A nanobody against a DsrE family protein, changed step by step

The target is a bacterial DsrE family protein, and the binder is a nanobody, numbered here sequentially along the chain.

Target sequence: MPQFDRRAFLGTMALAGAAPIAATSAHAAVQSLQLADIKKEADTACVYHVDYGDHARFAQTLNNINNHYASYGADPFALQIVMVAHAGGIKFFLDNLNGTMWEKETLDPTLNEKIAALAKNGLKVYLCAYTFERNHVPKEKARDEAFIAFVPSGIATAGALQGKGFGYLKVG

Starting nanobody sequence: QVQLQESGGGLVQPGGSLRLSCAASGSIFSISKMGWYRQPPGKQREWVATIRSDGTTFYADSVKGRFAISRDNAKNTVYLQMNDLKPEDTAVYYCNALLDDERSWGQGTQVTVSS

Folding the sequences together gives this model.
């Protein structure tokens, strides 16, 4: 069954004889993509490579992406930015760190707000599925957001996107 | 190739509304994005709004809250509803589509906001 994000559930009364259709409609889980599903869709396309878990470096990365969009007038025809996250970089996209190798760390909630703002400019985030598997992180811990998707391999995706005309950037 | 035909421009008073249409024809199955740009008198063309094939919309800050982009897939037509129009919205409005990493442009439609 397709997607949902249910922050508010049904009102106190349901219509007689019908449950709400659990739409195809809600994001029920983070989508998985293949390399062929990712295409250059703007005059300029860039991939930001995030394989680090340092919060200050990640915050700098988000600030740089924000400035990058602003330099192109936030025009999604002019600039496409994707992020590929693997290794320690995946932790910033989890609902929480419980049961992971990072469980003693605290995620900075202001980073989530910054990511969400960048998603409104069109940012897509691709999470390396192999990183989840190798670190025993259930895919269900990935934040269920429309701008987040899995790819089989983060590094292979970052490499292949350059062949598709994406410029490569790594902050720090 | 995609052919784009704009319509709905005209003269309107400040605070008024117009609805622009952009009909797409030709090889339309690969269109990933459609949108609107405008060129004010004596200025460079600037981005206004975009709609992706999945329905996701994007707006320039100068029009957010006043303009709404929508798509009718049955008619292969994109609309720009422009409300609360201001003199600075005066421009030639161009439809644009992205097909296979290449842009297609319409011929433009004049919008003039003047008392």

The structures and effects described here were computed with a structure prediction model, not measured, and real binding may differ.

The first candidate made two changes, K33R in CDR1 and L98P in CDR3. In the starting design, K33 used its side chain to hydrogen-bond to the backbone of the target's E41 and P76 and lay against F77, while L98 rested on the target's E41 and F77. The candidate was far inferior by the score, so the starting design remained the working design. The model gave no reliable placement for the pair, so no new contacts can be read. Proline restricts the backbone and may have disturbed the CDR3 loop, but the two changes cannot be separated.

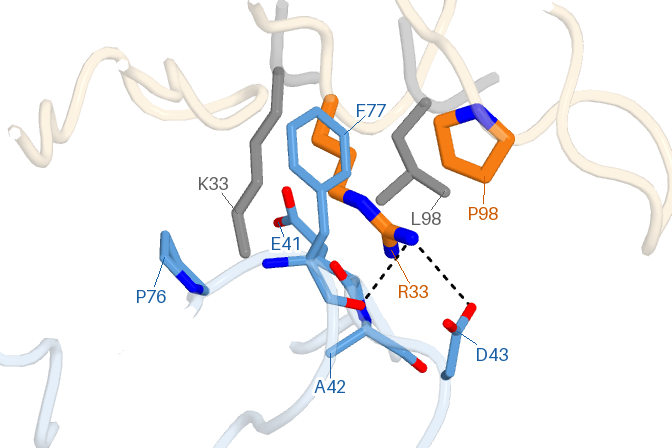
K33R and L98P near the target's E41, A42, D43, P76 and F77, with the old side chains in gray, the new ones in orange and the target's residues in blue. Throughout, dashed lines are the polar contacts of just the one model drawn; the text follows the consensus of the predictions, so the two can differ.

The next candidate carried R103K in CDR3. R103 formed a salt bridge with the target's D43, hydrogen-bonded through its side chain to the backbone of F77, and also lay against F77. In the prediction the candidate came out behind, and R103 was kept. K103 held on to the salt bridge and the contact with F77 but lost the hydrogen bond, and the binder's Y37 lost its own contact with F77. Lysine matches arginine's charge but has fewer groups for hydrogen bonding, which probably explains part of the drop.

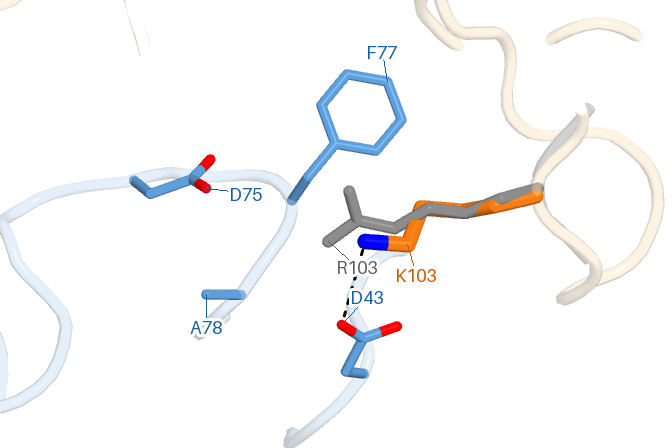
R103K near the target's D43, D75, F77 and A78.

N96F, also in CDR3, came next. N96 sat against the target's F77. By the score this candidate was inferior by a wide margin, and the working design was unchanged. Without a trustworthy predicted pose, there were no contacts to explain the result. One possibility is that the much larger phenylalanine did not fit where asparagine had been.

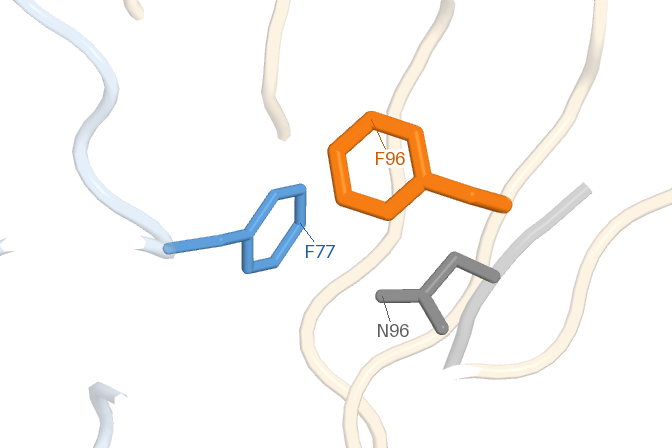
N96F near the target's F77.

Another candidate changed the neighboring CDR3 residue, A97P. A97 made only slight contact with the target's F77. The candidate fell far behind in the prediction, and A97 stayed. Again the model could not place the variant with confidence. Since the old side chain did so little at the interface, the likelier problem is the loop itself, which proline would stiffen.

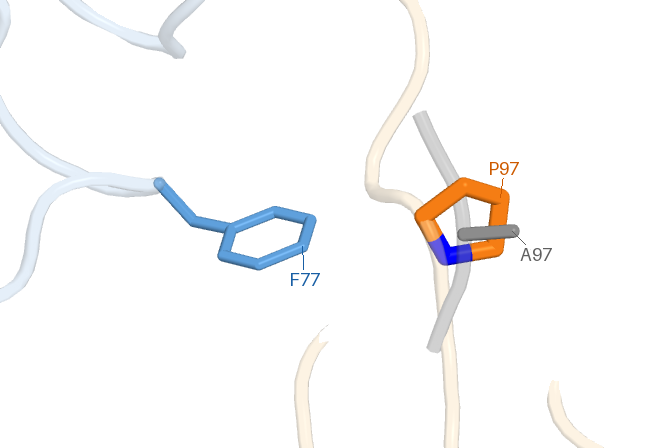
A97P, laid onto the earlier design's pose, near the target's F77.

Two changes were then made together, T50W in CDR2 and L98M in CDR3. T50 touched the target's P76 and F77, and L98 touched E41 and F77. The pair was inferior by the score, and neither change was carried forward. W50 kept the contacts with P76 and F77, and M98 added A42 to those of L98. Elsewhere, the binder's W47 and R52 gained side-chain hydrogen bonds to the backbone of the target's A74 and G122, but F58 lost its contacts with P76 and N121. Tryptophan's bulk may have pushed F58 aside, though this candidate alone cannot show which change was to blame.

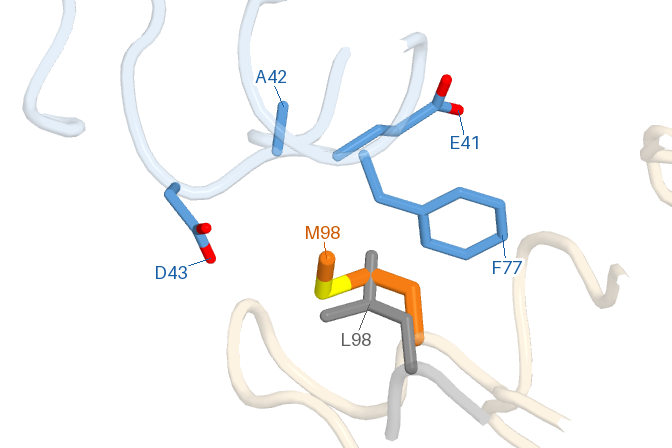
L98M near the target's E41, A42, D43 and F77.

The following candidate combined G35S in CDR1 with L98Y in CDR3. G35 only just reached the target's F77, while L98 lay against E41 and F77. The result was a large drop in the prediction, and the working design stood. No dependable pose was returned, so the contacts cannot explain the drop. Both new side chains are larger than the old ones, so crowding is a reasonable guess, but the two effects cannot be told apart.

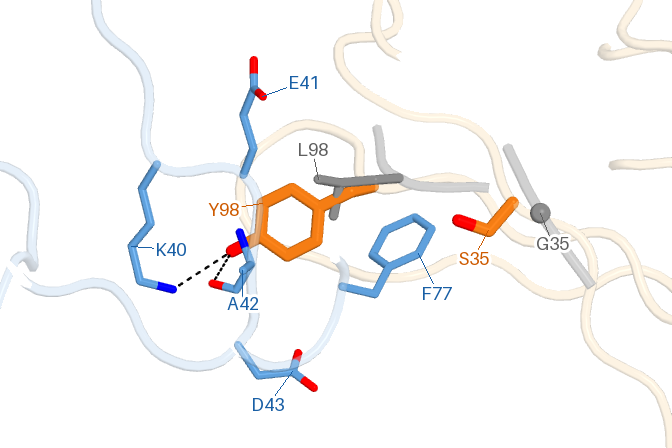
G35S and L98Y near the target's K40, E41, A42, D43 and F77.

D101G, in CDR3, was tried alone. D101 rested against the target's K40, a residue of opposite charge. The candidate was superior by the score, and G101 entered the working design. The new glycine had no steady contact with the target, while the binder's W47 gained one with F77. Losing a contact with an oppositely charged residue would not be expected to help, so the contacts leave this gain largely unexplained.

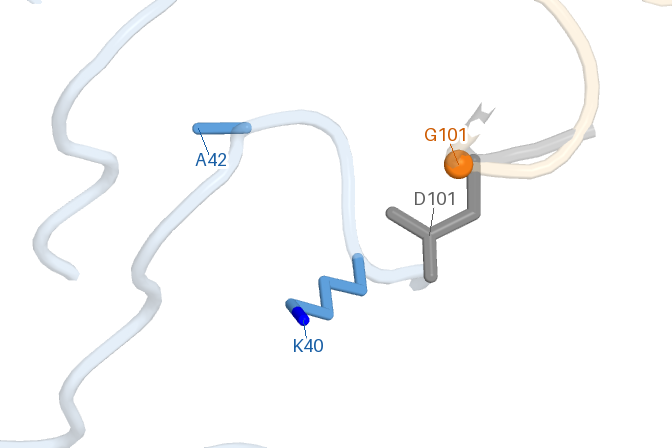
D101G near the target's K40 and A42.

L98M was now tried by itself on the updated design. L98 still lay against the target's E41 and F77. The candidate came out ahead in the prediction, and M98 was carried forward. M98 touched A42 as well as E41 and F77, and the binder's K33 gained a salt bridge with E41. Methionine is longer and more flexible than leucine, which probably let it cover more of this surface. The result also suggests that T50W was what held back the earlier pair, although the design around it had since changed.

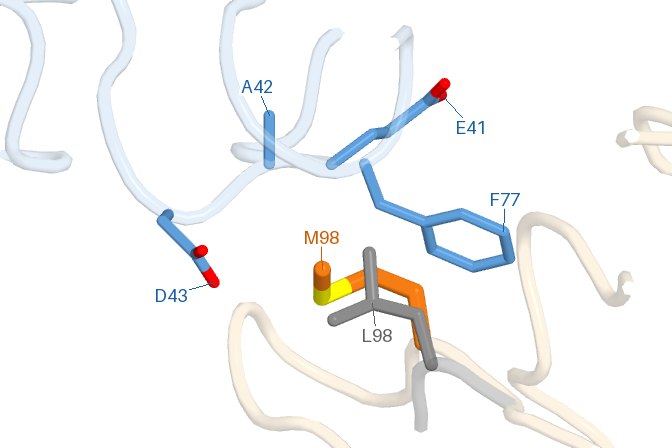
L98M in the updated design, near the target's E41, A42, D43 and F77.

E102T changed the next CDR3 position along from G101. E102 had no steady contact with the target. The score was essentially level, and E102 was retained. T102 made no steady contact either, which fits a position where the side chain matters little to the predicted interface.

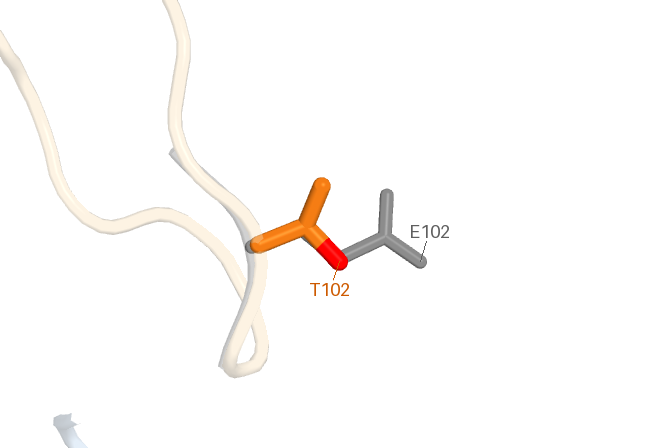
E102T, with no target residue close enough to be drawn.

S53A, in CDR2, followed. S53 likewise had no steady contact with the target. The prediction showed no real difference, and S53 was kept. A53 was also without steady contact, so removing the hydroxyl group seems to have cost nothing at the interface.

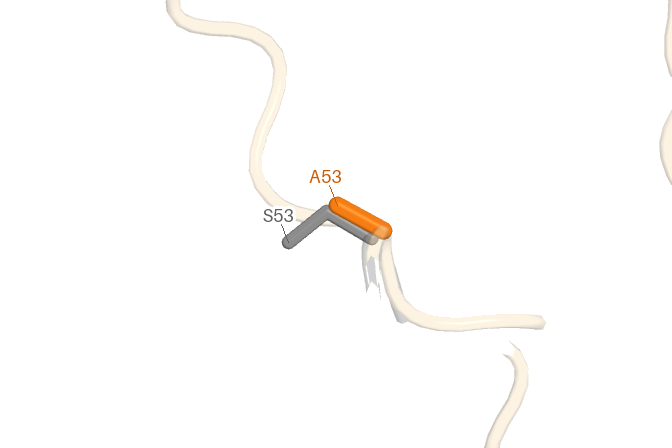
S53A, with no target residue close enough to be drawn.

The next candidate joined K33N in CDR1 to T50V in CDR2. K33 had a salt bridge with the target's E41, side-chain hydrogen bonds to the backbone of E41 and P76, and contact with F77. T50 lay against P76 and F77. Together the changes were superior by the score, and both joined the working design. N33 kept only the contact with F77, V50 kept both of its contacts, and the binder's S32 lost its contact with E41. The binder's W47 gained a side-chain hydrogen bond to the backbone of G73. Valine is close to threonine in size but less polar, which may suit P76 and F77, yet nothing here separates its effect from that of N33.

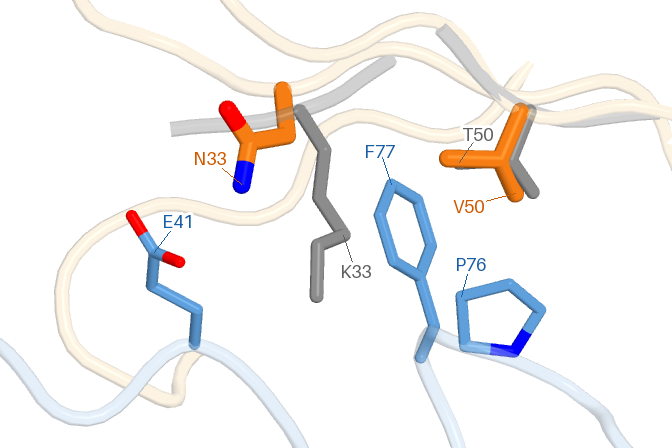
K33N and T50V near the target's E41, P76 and F77.

F58T in CDR2 and R103N in CDR3 were tried as a pair. F58 lay across the target's P76, K120, N121 and G122. R103 still had its salt bridge with D43 and both its hydrogen bond to the backbone of F77 and its contact with that residue. The candidate came out far behind in the prediction, and both original residues stayed. T58 touched only P76, and N103 kept just a hydrogen bond to D43. Smaller, uncharged side chains probably could not replace the broad aromatic surface and the positive charge, but the cost of each change is unknown.

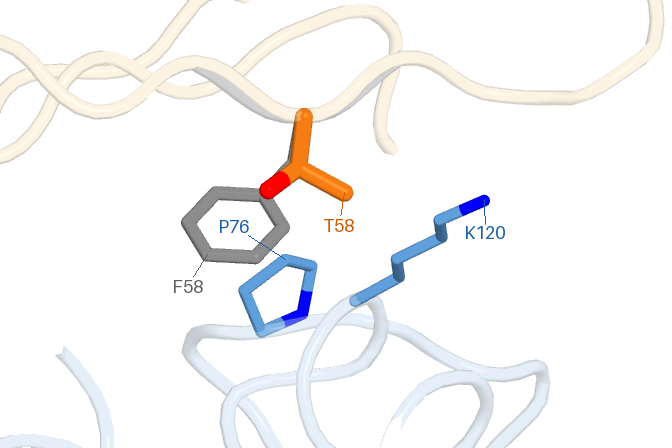
F58T near the target's P76 and K120, with the old binder laid onto the new pose.

G101D restored the aspartate of the starting design. G101 now shared a backbone-to-backbone hydrogen bond with the target's K40. By the score the candidate was no different in any meaningful way, and G101 remained. D101 kept that bond and added a salt bridge and side-chain contact with K40. The opposite charges matched as expected, yet the contacts do not show why this brought no predicted gain.

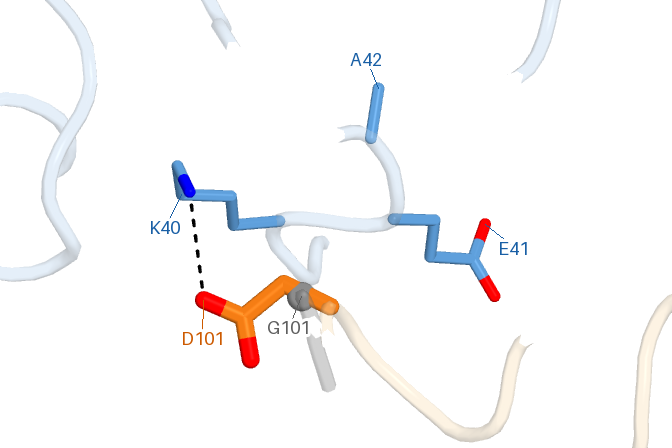
G101D near the target's K40, E41 and A42.

Two CDR1 changes, N33T and G35M, came next. N33 touched the target's F77, and G35 only grazed it. The candidate was far inferior by the score, and neither was adopted. T33 hydrogen-bonded to E41 through both its backbone and its side chain and also touched F77, as did M35. The binder's S32 gained contacts with K39 and K40. However, Y37 lost its hydrogen bond and contact with D75, and W47 lost its bond to G73. Methionine in place of glycine may have shifted these neighbors, but the pair does not isolate the cause.

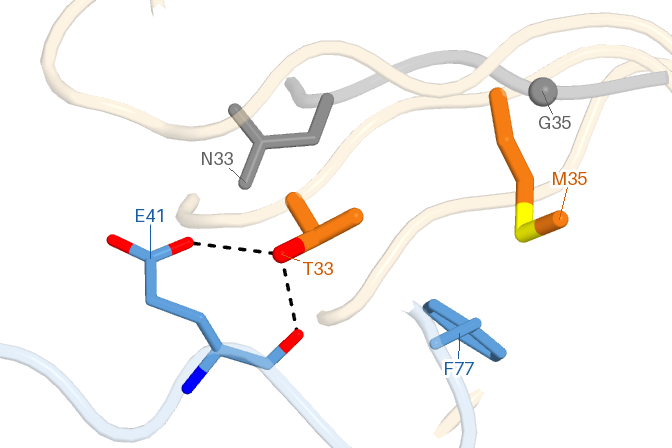
N33T and G35M near the target's E41 and F77.

M98I was tested alone. M98 lay against the target's E41, A42 and F77. The candidate dropped far behind in the prediction, so M98 stayed. I98 still touched A42 and F77 but lost E41. Isoleucine is just as greasy but shorter and stiffer, so reach may matter here as well as oiliness, though one lost contact seems little to account for so large a drop.

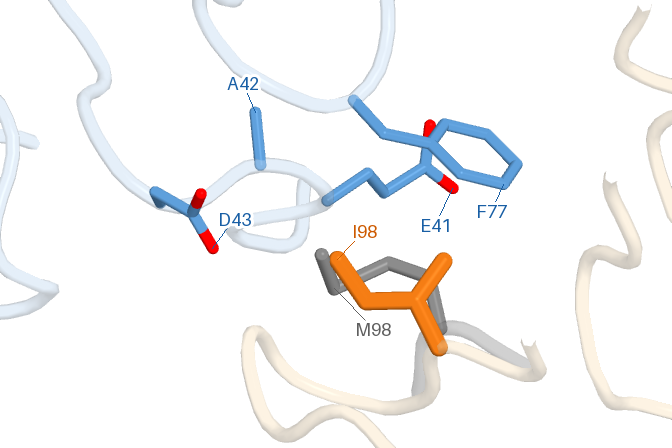
M98I near the target's E41, A42, D43 and F77.

V50W brought tryptophan back to CDR2, this time alone. V50 lay against the target's P76 and F77. The candidate was inferior by the score, and V50 was retained. W50 touched the same two residues, and the binder's W47 gained contact with F77. In exchange, N33 lost its contact with F77 and W47 lost its hydrogen bond to G73. As in the earlier pair with T50W, the large side chain kept its own contacts while neighbors lost theirs, which suggests crowding.

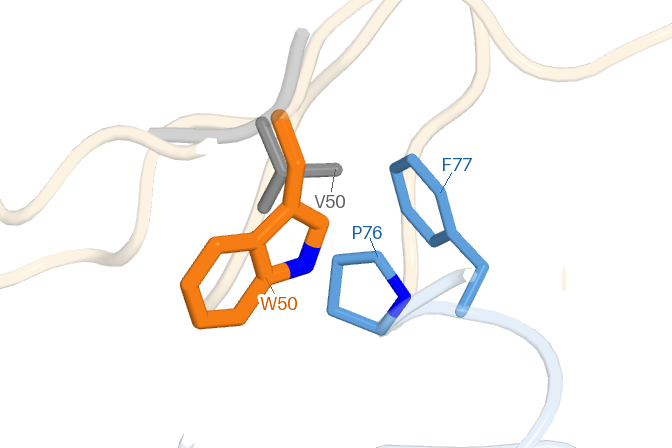
V50W near the target's P76 and F77.

G101R returned to the CDR3 position facing the target's K40, with which G101 shared its backbone hydrogen bond. The candidate came out behind in the prediction, and the glycine was kept. R101 lost that bond and made only passing contact with K40. Both side chains are positively charged, so repulsion is a likely contributor.

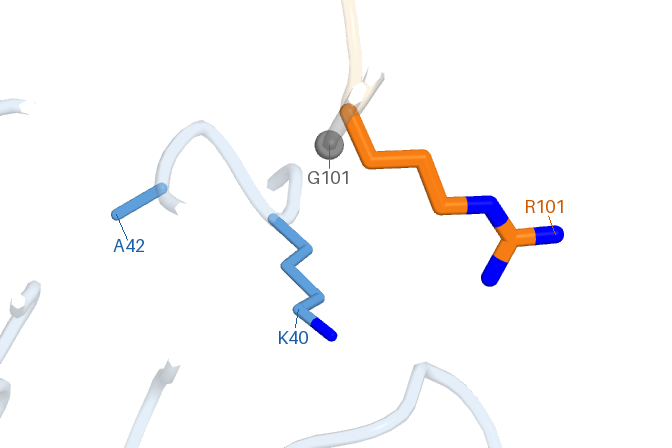
G101R near the target's K40 and A42.

Another candidate combined G35L in CDR1 with R103N in CDR3. G35 made slight contact with the target's F77, while R103 held D43 by a salt bridge and F77 by a hydrogen bond to its backbone and direct contact. By the score the pair was greatly inferior, and the working design did not change. The model offered no pose firm enough to interpret. Loss of arginine's charge and added bulk at position 35 could each have contributed, but they cannot be separated.

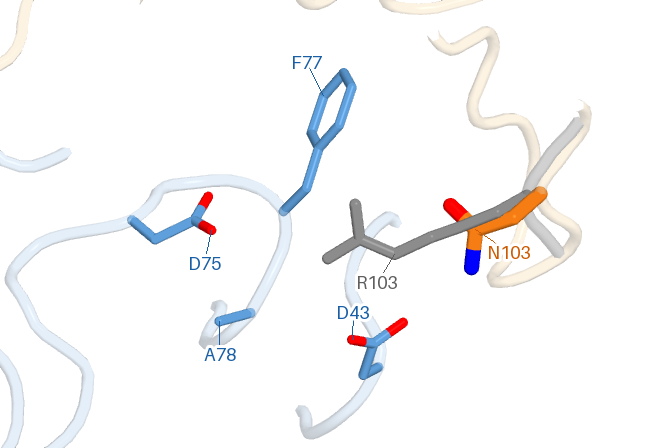
R103N, laid onto the earlier design's pose, near the target's D43, D75, F77 and A78.

That was the last candidate. The best design overall was the one carrying K33N, T50V, L98M and D101G, and it was predicted to be far superior to the starting design.

Final nanobody sequence: QVQLQESGGGLVQPGGSLRLSCAASGSIFSISNMGWYRQPPGKQREWVAVIRSDGTTFYADSVKGRFAISRDNAKNTVYLQMNDLKPEDTAVYYCNAMLDGERSWGQGTQVTVSS

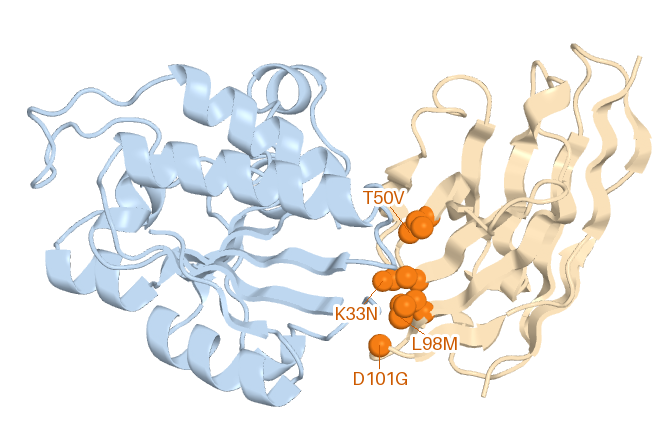
The whole final complex, with the target in pale blue, the binder in pale orange and the side chains that differ from the start as orange spheres.

Taken together, the predictions favor a binder that gathers around the target's F77 and reaches out to its neighbors. Position 98 wants a long, flexible, greasy side chain: methionine beat leucine, and isoleucine alone was far worse. Proline and tyrosine also failed there, but only alongside other changes. Position 103 wants arginine, which pairs with D43 and bonds to the backbone of F77. Lysine was weaker in the prediction, and asparagine did badly in two pairs.

Position 50 favors a modest side chain against P76 and F77. Valine came in with N33, so its share of that gain is uncertain, but tryptophan is best avoided. At position 58, the broad phenylalanine seems worth keeping, though its replacement was tested only in a pair. Y37, W47 and R52 also make contacts in the final design, but they were never changed, so their importance is inferred.

Position 35 is best left as glycine, since serine, methionine and leucine each appeared in a far weaker pair. The predictions also advise against phenylalanine at 96 and proline at 97. Near K40, position 101 accepts glycine or aspartate but not arginine; glycine's advantage appeared in the early design and not in the later one. Positions 53 and 102 tolerated the single change tried at each, so they offer freedom rather than predicted affinity.